User: The target is a calcium/calmodulin-dependent protein kinase II association-domain protein from the Terrabacteria group.

Target sequence: MEGEAELWNFLERHLRSIYEGDWATYEATTHEELSLYEWFVTPHRLDGLPFHRFMVEKNWATRGRAYRLDLLEKRLQRYGDVAIFSYTLLLTVEEEAGLRHRAVNESRVAVRFPEGWKVVHVHKSPAG

Starting nanobody, numbered sequentially along the chain: QVQLQESGGGLVQAGSSLRLACAATGSIFRIGMTGWYRQAPGKQRGMVAIILSSGSSGYADSVKGRFTISRDNAKNTVYLQMNSLKPEDTATYYCHAVESDDPNLLYATRSYWGQGTQVTVSS

A model of the two together, with the target as the first chain:
């Protein structure tokens, strides 16, 4: 049975796939019926993967810039085969003018399937 | 502020074409992504097509091959060419723009929506 550290490693692999443009890993760690709240895109829920595929493949990747992800105020709630991850994601990127930071409050829900854990729901909100 | 004005919607027969336009005005200097979303009654608003300031574009599977998004930088206008329209394309179509000072939208701060334009496709 997976321990807490293994679950956080799963989440970090999932998150890094976004910023490294790694669609194969993102798809493997995400359920095809994913639901998403992304406040700067729409006040409404987005369902499915087409938006994420475009953003992972074409947009959010750091494209060779040095970067760091830090998960602050981490909390894992596990209920059998369901895991709820809550944290503030701090993205730090090396830009020409120096280091730049973005903070986002996120929650992600993952479920264990026979083929492994998959993220099924993402909610993002401003971190201030 | 950014204002978005959609035009080009209407009632058409299945198989017809329409071209939607989304004209942007105001503080448009920092728009990094523009797109079209649609919402049918009783459904959630869903992505139809998006285009980055770089020119890269993406489409929902249901419209690939039939719809084309393009931009005219001189007019600050984004177009959605909709060919081979089907009754299931009936929806309110909304223009959307994301403000960012980074082309990769890593530092996106907010977005803007138009009021929507109705597209109705009869059989």
């Amino acid at each position: 049975m997976e321990g807490e550290a293994e679950l956080w490693n799963f989440l970090e692999r999932h998150l890094r796939s976004i910023y490294e443009g790694d669609w194969a890993t993102y798809e493997a760690t995400t359920h095809e019926e994913l639901s998403l709240y992304e406040w700067f895109v729409t006040p409404h829920r987005l369902d499915g993967l087409p938006f994420h595929r475009f953003m992972v493949e074409k947009n959010w990747a750091t494209r060779g810039r040095a970067y760091r992800l830090d998960l602050l105020e981490k909390r894992l709630q596990r209920y059998g085969d369901v895991a709820i991850f809550s944290y503030t994601l701090l993205l730090t990127v090396e830009e020409e003018a120096g280091l730049r930071h973005r903070a986002v409050n996120e929650s992600r829900v993952a479920v264990r399937f026979p083929e492994g854990w998959k993220v099924v729901h993402v909610h993002k909100s401003p971190a201030g | 502020q950014v204002q978005l004005q959609e035009s080009g919607g209407g009632l058409v027969q299945a198989g017809s074409s329409l071209r939607l336009a989304c004209a942007a005005t105001g503080s448009i200097f920092r728009i990094g992504m523009t797109g079209w979303y649609r919402q049918a009654p009783g459904k959630q608003r869903g992505m139809v097509a998006i285009i980055l300031s770089s020119g890269s574009s993406g489409y929902a599977d249901s419209v690939k091959g039939r719809f084309t998004i393009s931009r005219d930088n001189a007019k600050n206008t984004v177009y959605l060419q909709m060919n081979s329209l089907k009754p299931e394309d009936t929806a309110t179509y909304y223009c959307h723009a994301v403000e960012s000072d980074d082309p990769n939208l890593l530092y996106a701060t907010r977005s803007y929506w138009g009021q929507g334009t109705q597209v109705t496709v009869s059989s």

Model: All structures and binding effects here, however believable, are computed and not measured.

User: What does the first trial, Gly58Trp/Pro103Asp/Tyr107Trp, do? Gly58 in CDR2 grazes target Phe54. In CDR3, Pro103's backbone hydrogen-bonds to target Asn59, while Tyr107 lies against target Arg100 and Arg102 and hydrogen-bonds to Glu95.

Model: The modelled interaction gets much stronger, and this becomes the reference, the best design so far. Trp58 rests on target Phe51 and Phe54, Asp103 keeps the backbone bond, and Trp107 covers target Val93 and Arg100 through Arg102. The large rings probably bury more surface, though no substitution can be credited alone.

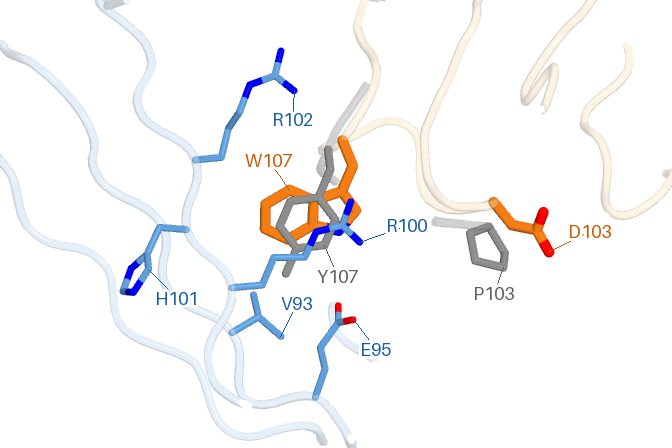
Tyr107Trp and Pro103Asp near target Val93, Glu95 and Arg100 through Arg102, with old side chains gray, new ones orange and target residues blue. In every panel, a dashed line is a polar contact in that particular model; the discussion ignores those that don't recur across predictions.

User: What about Trp58Arg/Asp101Ile/Asp103Asn? Trp58 and Asp103 have the contacts just described, and Asp101 in CDR3 forms a salt bridge with target Arg100.

Model: This is predicted to be very harmful. Arg58 reaches target Pro50 but leaves Phe51, Ile101 touches target Arg100 without pairing its charge, and Asn103 loses the backbone bond. Giving up aromatic packing and polar bonds together probably explains it.

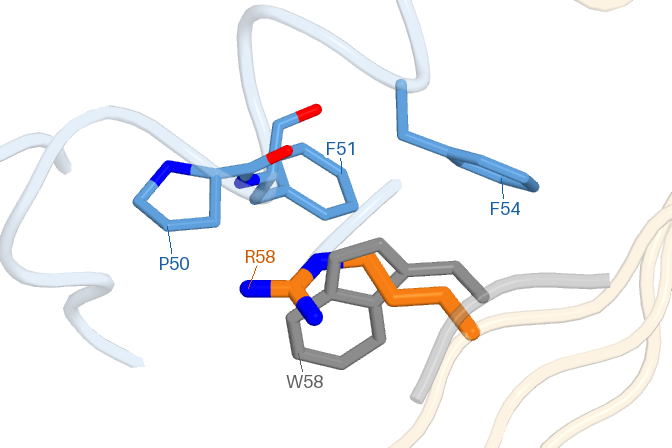
Trp58Arg beside target Pro50, Phe51 and Phe54.

User: And Leu52Phe/Asp103Phe? Leu52 in CDR2 sits against target Phe54 and Asn59, the residue Asp103 bonds to.

Model: The pair is computed to be highly unfavorable. Phe52 gains no new partner, and Phe103 has no lasting target contact. Binder residues 104 and 105 also lose hydrogen bonds to target Asn59, suggesting that the added bulk unsettles the loop.

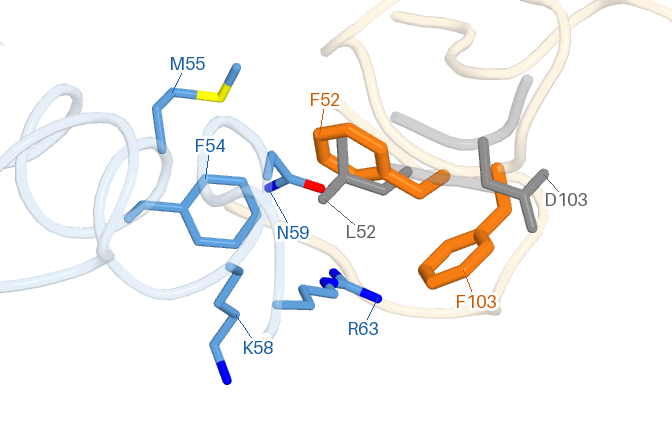
Leu52Phe and Asp103Phe near target Phe54, Met55, Lys58, Asn59 and Arg63.

User: How does Asp102Glu/Leu105Ile fare in CDR3? Asp102 pairs with target Arg100 near the like-charged Glu95. Leu105 touches target Met55 and Asn59, bonding to the latter through its backbone.

Model: The modelled interaction gets stronger, making this the reference. Glu102 forms salt bridges with both target Arg65 and Arg100, plausibly thanks to its longer reach. Ile105 retains the Met55 contact and the backbone bond.

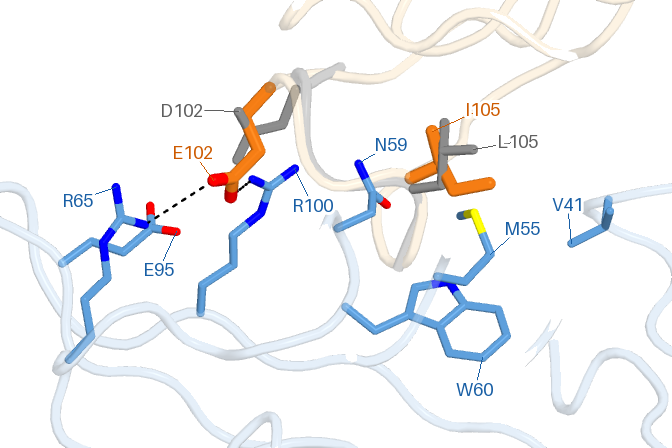
Leu105Ile and Asp102Glu near target Met55, Asn59, Arg65, Glu95 and Arg100.

User: Next is Ser57Thr/Trp58Leu/Asn104Ser. Ser57 in CDR2 brushes target Phe54, and Trp58 covers Phe51 and Phe54. Asn104 in CDR3 hydrogen-bonds to the target backbone from Asn59 to Ala61.

Model: The combination is predicted to be harmless, with no clear gain, so the reference stays. Thr57 remains peripheral, Leu58 meets target Pro50 and both phenylalanines, and Ser104 still bonds to Asn59. A nonpolar side chain at binder position 58 and a small polar one at 104 may suffice.

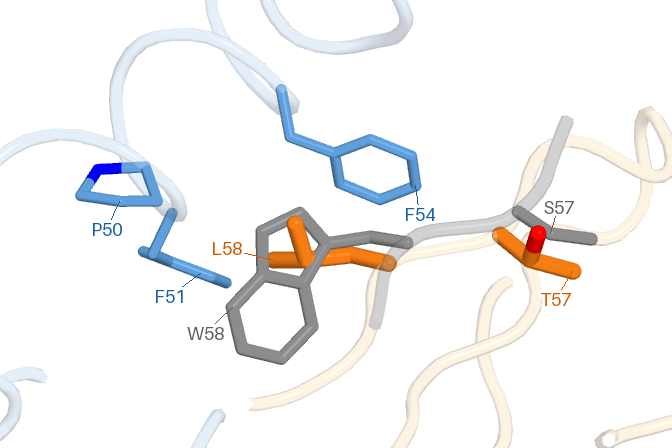
Trp58Leu and Ser57Thr beside target Pro50, Phe51 and Phe54.

User: What happens with Ile50Tyr/Glu102Asp? Ile50 in CDR2 contacts target Phe51, and Glu102 bridges target Arg65 and Arg100.

Model: Here the modelled interaction gets weaker. Tyr50 still meets only Phe51, while Asp102 keeps Arg100 but loses Arg65. That fits a preference for glutamate's length, although the tyrosine may share the blame.

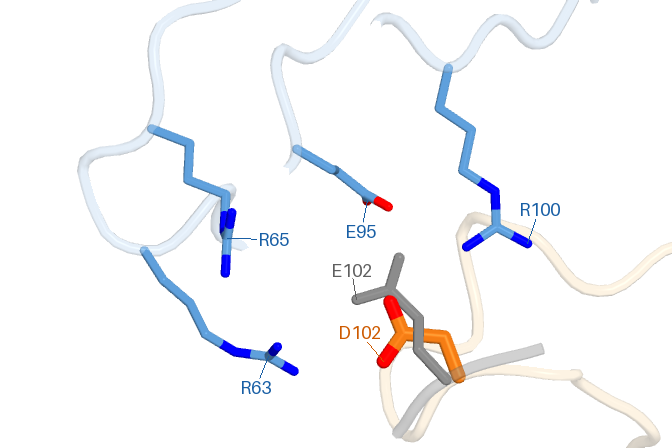
Glu102Asp among target Arg63, Arg65, Glu95 and Arg100.

User: And Ser56Met/Trp58Tyr/Asn104Ile? Ser56 in CDR2 lies against target Phe54 and Lys58, Trp58 covers the target phenylalanines, and Asn104 bonds to the target backbone.

Model: The prediction is strongly unfavorable. Met56 leaves Phe54, though Tyr58 keeps both rings and hydrogen-bonds to the target Phe51 backbone. Ile104 touches target Arg63 instead, and its nonpolar side chain cannot replace asparagine's hydrogen bonds, a likely cost.

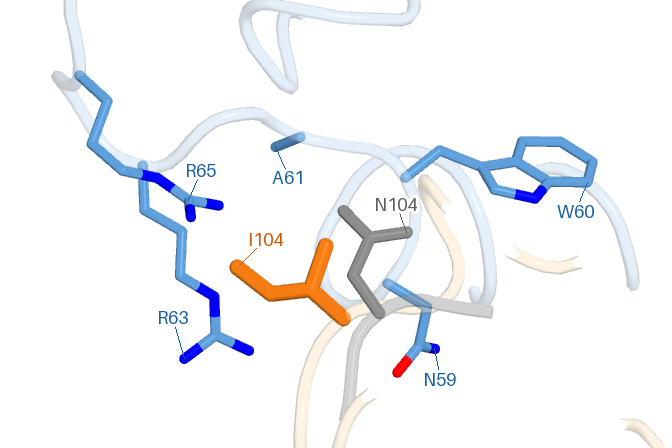
Asn104Ile near target Asn59, Trp60, Ala61, Arg63 and Arg65.

User: What of Ser56Phe/Asp101Leu? Ser56 touches target Phe54 and Lys58, and Asp101 pairs with target Arg100.

Model: These are predicted to be very harmful together. Phe56 has the same partners as serine, and Leu101 rests on Arg100 without a salt bridge. As with isoleucine earlier, the target arginine may be missing a polar partner.

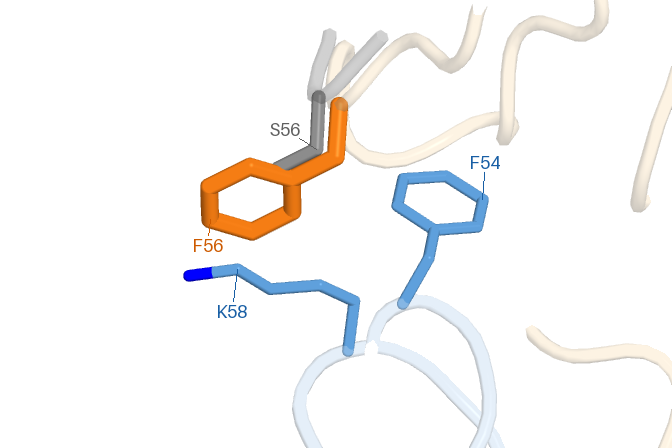
Ser56Phe beside target Phe54 and Lys58.

User: How about Leu52Val/Asn104Gln/Trp107Arg? Leu52 now contacts target Phe54, Met55, Lys58 and Asn59. Asn104 holds the target backbone, and Trp107 covers target Val93 and Arg100 through Arg102.

Model: The modelled interaction gets much weaker, and the nanobody shifts position. Val52 loses target Met55 and Lys58, Gln104 loses the backbone bonds, and Arg107 only skims target His101 and Arg102. A positive charge probably suits this arginine-rich surface poorly, though the shift blurs individual effects.

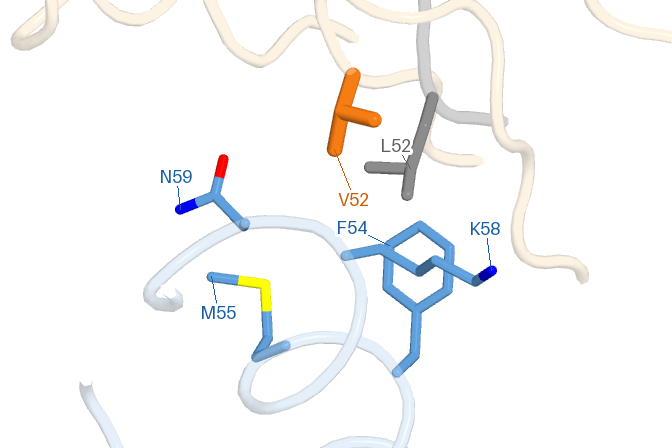
Leu52Val near target Phe54, Met55, Lys58 and Asn59.

User: Consider Asp103Pro/Ile105Leu/Leu106Pro. Asp103 and Ile105 make backbone bonds to target Asn59, and Ile105 touches Met55. Leu106 in CDR3 nestles among target Tyr19, Phe40 and Trp60, with a backbone bond to Arg102.

Model: This set is computed to be unfavorable. Positions 103 and 105 lose their Asn59 bonds, and Leu105 moves to target Tyr19. Pro106 leaves Tyr19 and Trp60 while gaining target Leu91 and Val104. The prolines probably reshape the loop.

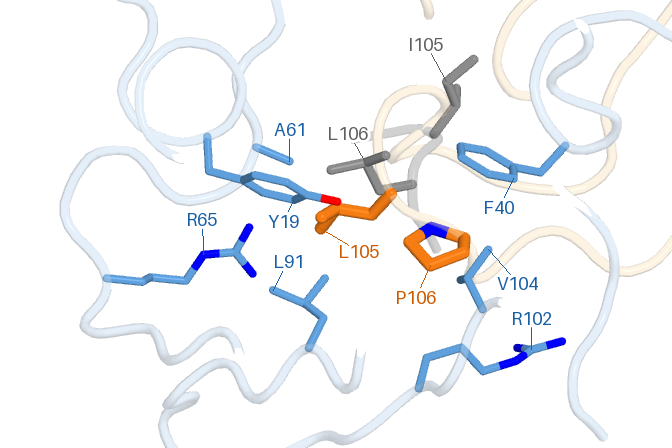
Leu106Pro and Ile105Leu near target Tyr19, Phe40, Leu91, Arg102 and Val104.

User: What does Asp101Gln/Arg110Gly do? Asp101 has its salt bridge with target Arg100, while Arg110 in CDR3 makes no lasting target contact.

Model: It is predicted to be helpful and becomes the reference. Gln101 lies against Arg100 and hydrogen-bonds to it, so a charge seems unnecessary there. Binder Trp107 gains a hydrogen bond to target Glu95, although Glu102 loses target Arg65. Gly110 stays out of contact, so any contribution it makes is presumably indirect.

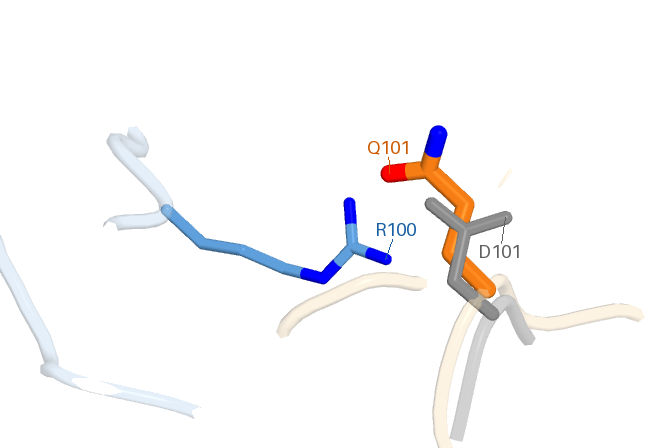
Asp101Gln beside target Arg100.

User: And Gln101Asp/Ile105Leu? Gln101 bonds to target Arg100, and Ile105 now touches target Phe40 as well as Met55.

Model: The modelled interaction gets weaker. Asp101 restores the salt bridge but no longer lies along Arg100, and Leu105 loses Phe40. Gly110 is still present, so the reference appears to benefit from Gln101, Ile105 or both.

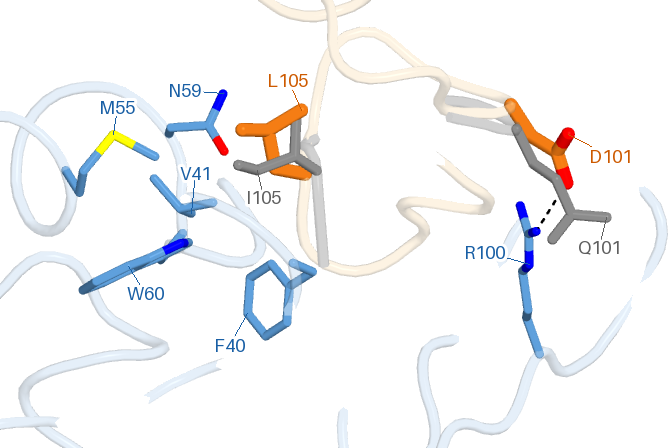
Ile105Leu and Gln101Asp near target Phe40, Met55, Asn59 and Arg100.

User: What about Ser57Phe/Ile105Leu? Ser57 grazes target Phe54, and Ile105 contacts target Phe40 and Met55.

Model: The computed effect is very unfavorable. Phe57 hardly engages the target, and Leu105 again loses Phe40. Binder Leu52 also slips off target Met55 and Lys58. Isoleucine's branching may fit better, but the contacts don't fully explain so large a drop.

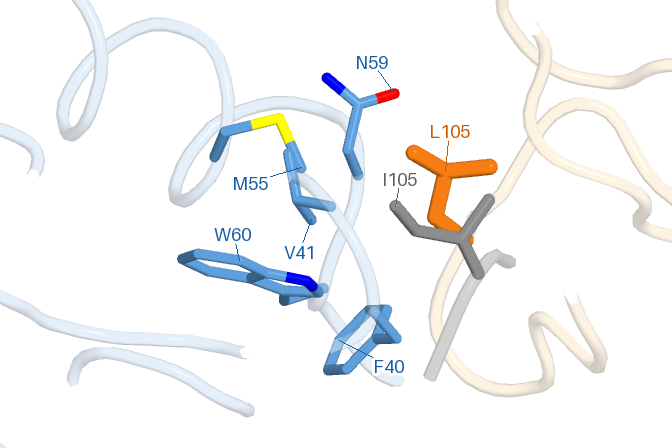
Ile105Leu near target Phe40, Val41, Met55, Asn59 and Trp60.

User: How does Ser57Thr/Asn104Gln turn out? Ser57 barely reaches target Phe54, and Asn104 bonds to the target Asn59 backbone.

Model: It is predicted to be harmful. Thr57 stays peripheral, while Gln104 keeps that bond and adds others to target Ala61 and Arg65, so its own contacts don't explain the result. Binder Gln101 loses its packing against target Arg100, hinting that the longer side chain disturbs the loop.

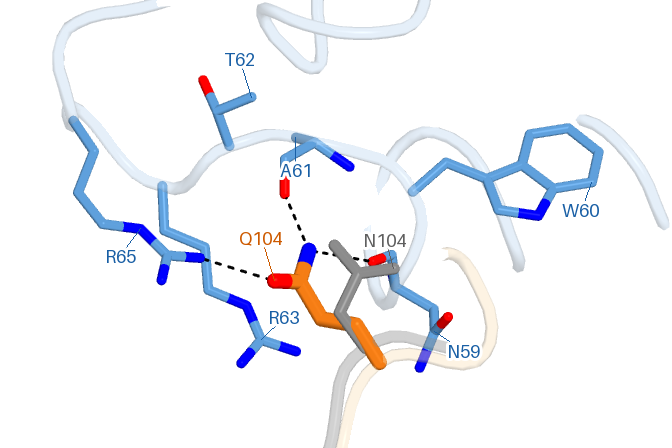
Asn104Gln near target Asn59 through Arg63, and Arg65.

User: And Ser57Thr/Ile105Phe/Leu106Asn? Ser57 skims target Phe54, Ile105 touches target Phe40 and Met55, and Leu106 sits among target Tyr19, Phe40, Trp60 and Arg102.

Model: The modelled interaction gets far weaker. Thr57 changes little, and Phe105 adds target Val41. Asn106 bonds to the target Trp60 backbone and touches Leu91, but abandons the aromatic packing. A polar amide probably fills that hydrophobic site poorly.

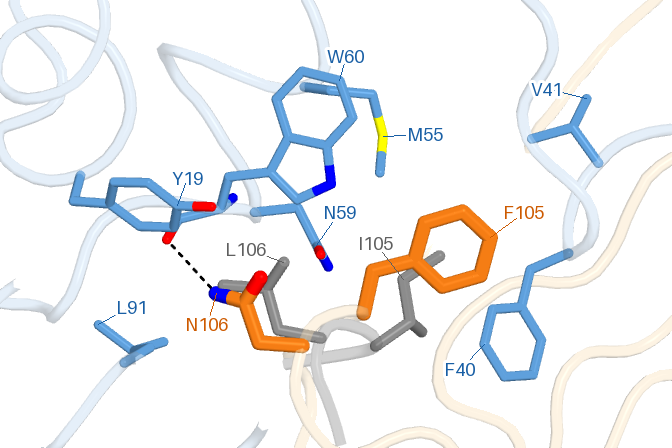
Ile105Phe and Leu106Asn near target Tyr19, Phe40, Val41, Met55, Trp60 and Leu91.

User: What comes of Ser56Thr/Glu102Asn/Leu106Ser? Ser56 meets target Phe54 and Lys58, Glu102 pairs with target Arg100, and Leu106 occupies the aromatic site.

Model: This is computed to be strongly unfavorable. Thr56 keeps its partners, but Asn102 has no salt bridge, and Ser106 retains only the backbone bond to target Arg102. The lost charge pair and hydrophobic packing are both plausible causes.

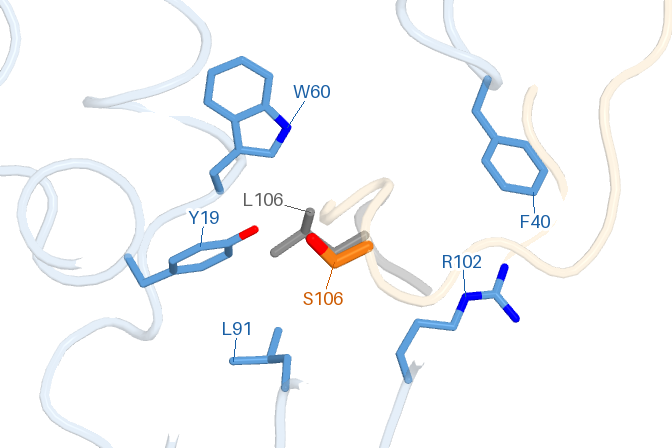
Leu106Ser near target Tyr19, Phe40, Trp60, Leu91 and Arg102.

User: And Ser56Asp/His96Pro? Ser56 lies against target Phe54 and Lys58, while His96, at the base of CDR3, grazes target Val41.

Model: The pair is predicted to be harmful. Asp56 gains a salt bridge with Lys58, but Pro96 has no stable target contact, and binder Gln101 and Glu102 lose packing against target Arg100. Proline may distort the loop's base, though its effect isn't isolated.

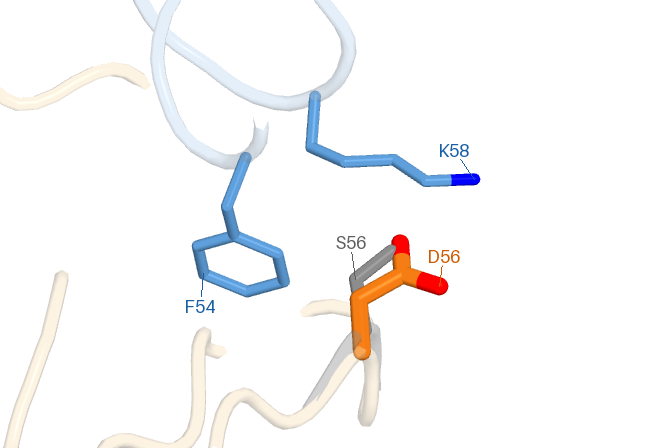
Ser56Asp beside target Phe54 and Lys58.

User: Which design is best overall, and what does this target want?

Model: The best carries Gly58Trp/Asp101Gln/Asp102Glu/Pro103Asp/Leu105Ile/Tyr107Trp/Arg110Gly. Its modelled interaction is much stronger than the starting design's, with a confidently predicted interface.

Its sequence is: QVQLQESGGGLVQAGSSLRLACAATGSIFRIGMTGWYRQAPGKQRGMVAIILSSGSSWYADSVKGRFTISRDNAKNTVYLQMNSLKPEDTATYYCHAVESQEDNILWATGSYWGQGTQVTVSS

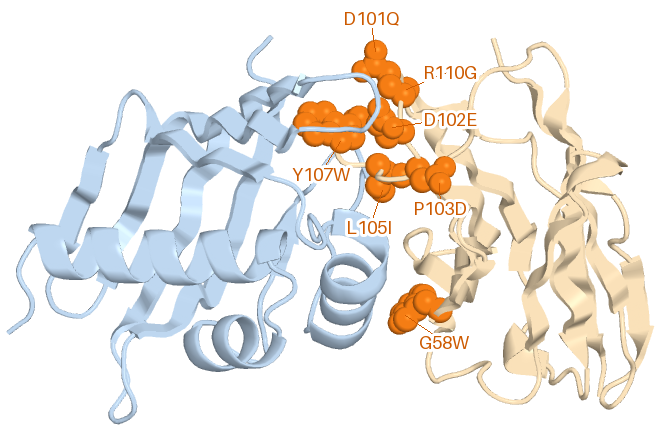
The whole final complex, with the target pale blue, the binder pale orange and side chains that differ from the start as orange spheres.

The predictions favor hydrophobic packing from both CDR2 and CDR3. In CDR2, Leu52 and a sizeable nonpolar residue at 58, tryptophan or possibly leucine, cover the target helix from Phe51 to Asn59. In CDR3, Ile105 meets target Phe40 and Met55, Leu106 sits among target Tyr19, Phe40 and Trp60, and Trp107 covers target Val93 and Arg100 through Arg102. Binder framework residues Tyr37, Arg45, Met47 and Trp113 add contacts along the target loop from Thr42 to Leu46.

They also favor polar partners for target Arg100, namely Gln101 and Glu102, and a small polar residue at binder position 104. Hydrogen bonds from binder residues 103 to 105 to target Asn59 appear worth preserving.

The predictions disfavor designs with hydrophobic residues at binder position 101, polar ones at 106, arginine at 58 or 107, extra bulk at 52, 56 or 104, phenylalanine at 57 or 103, or proline at 96 or 106. Because every trial combines substitutions, these preferences remain inferences.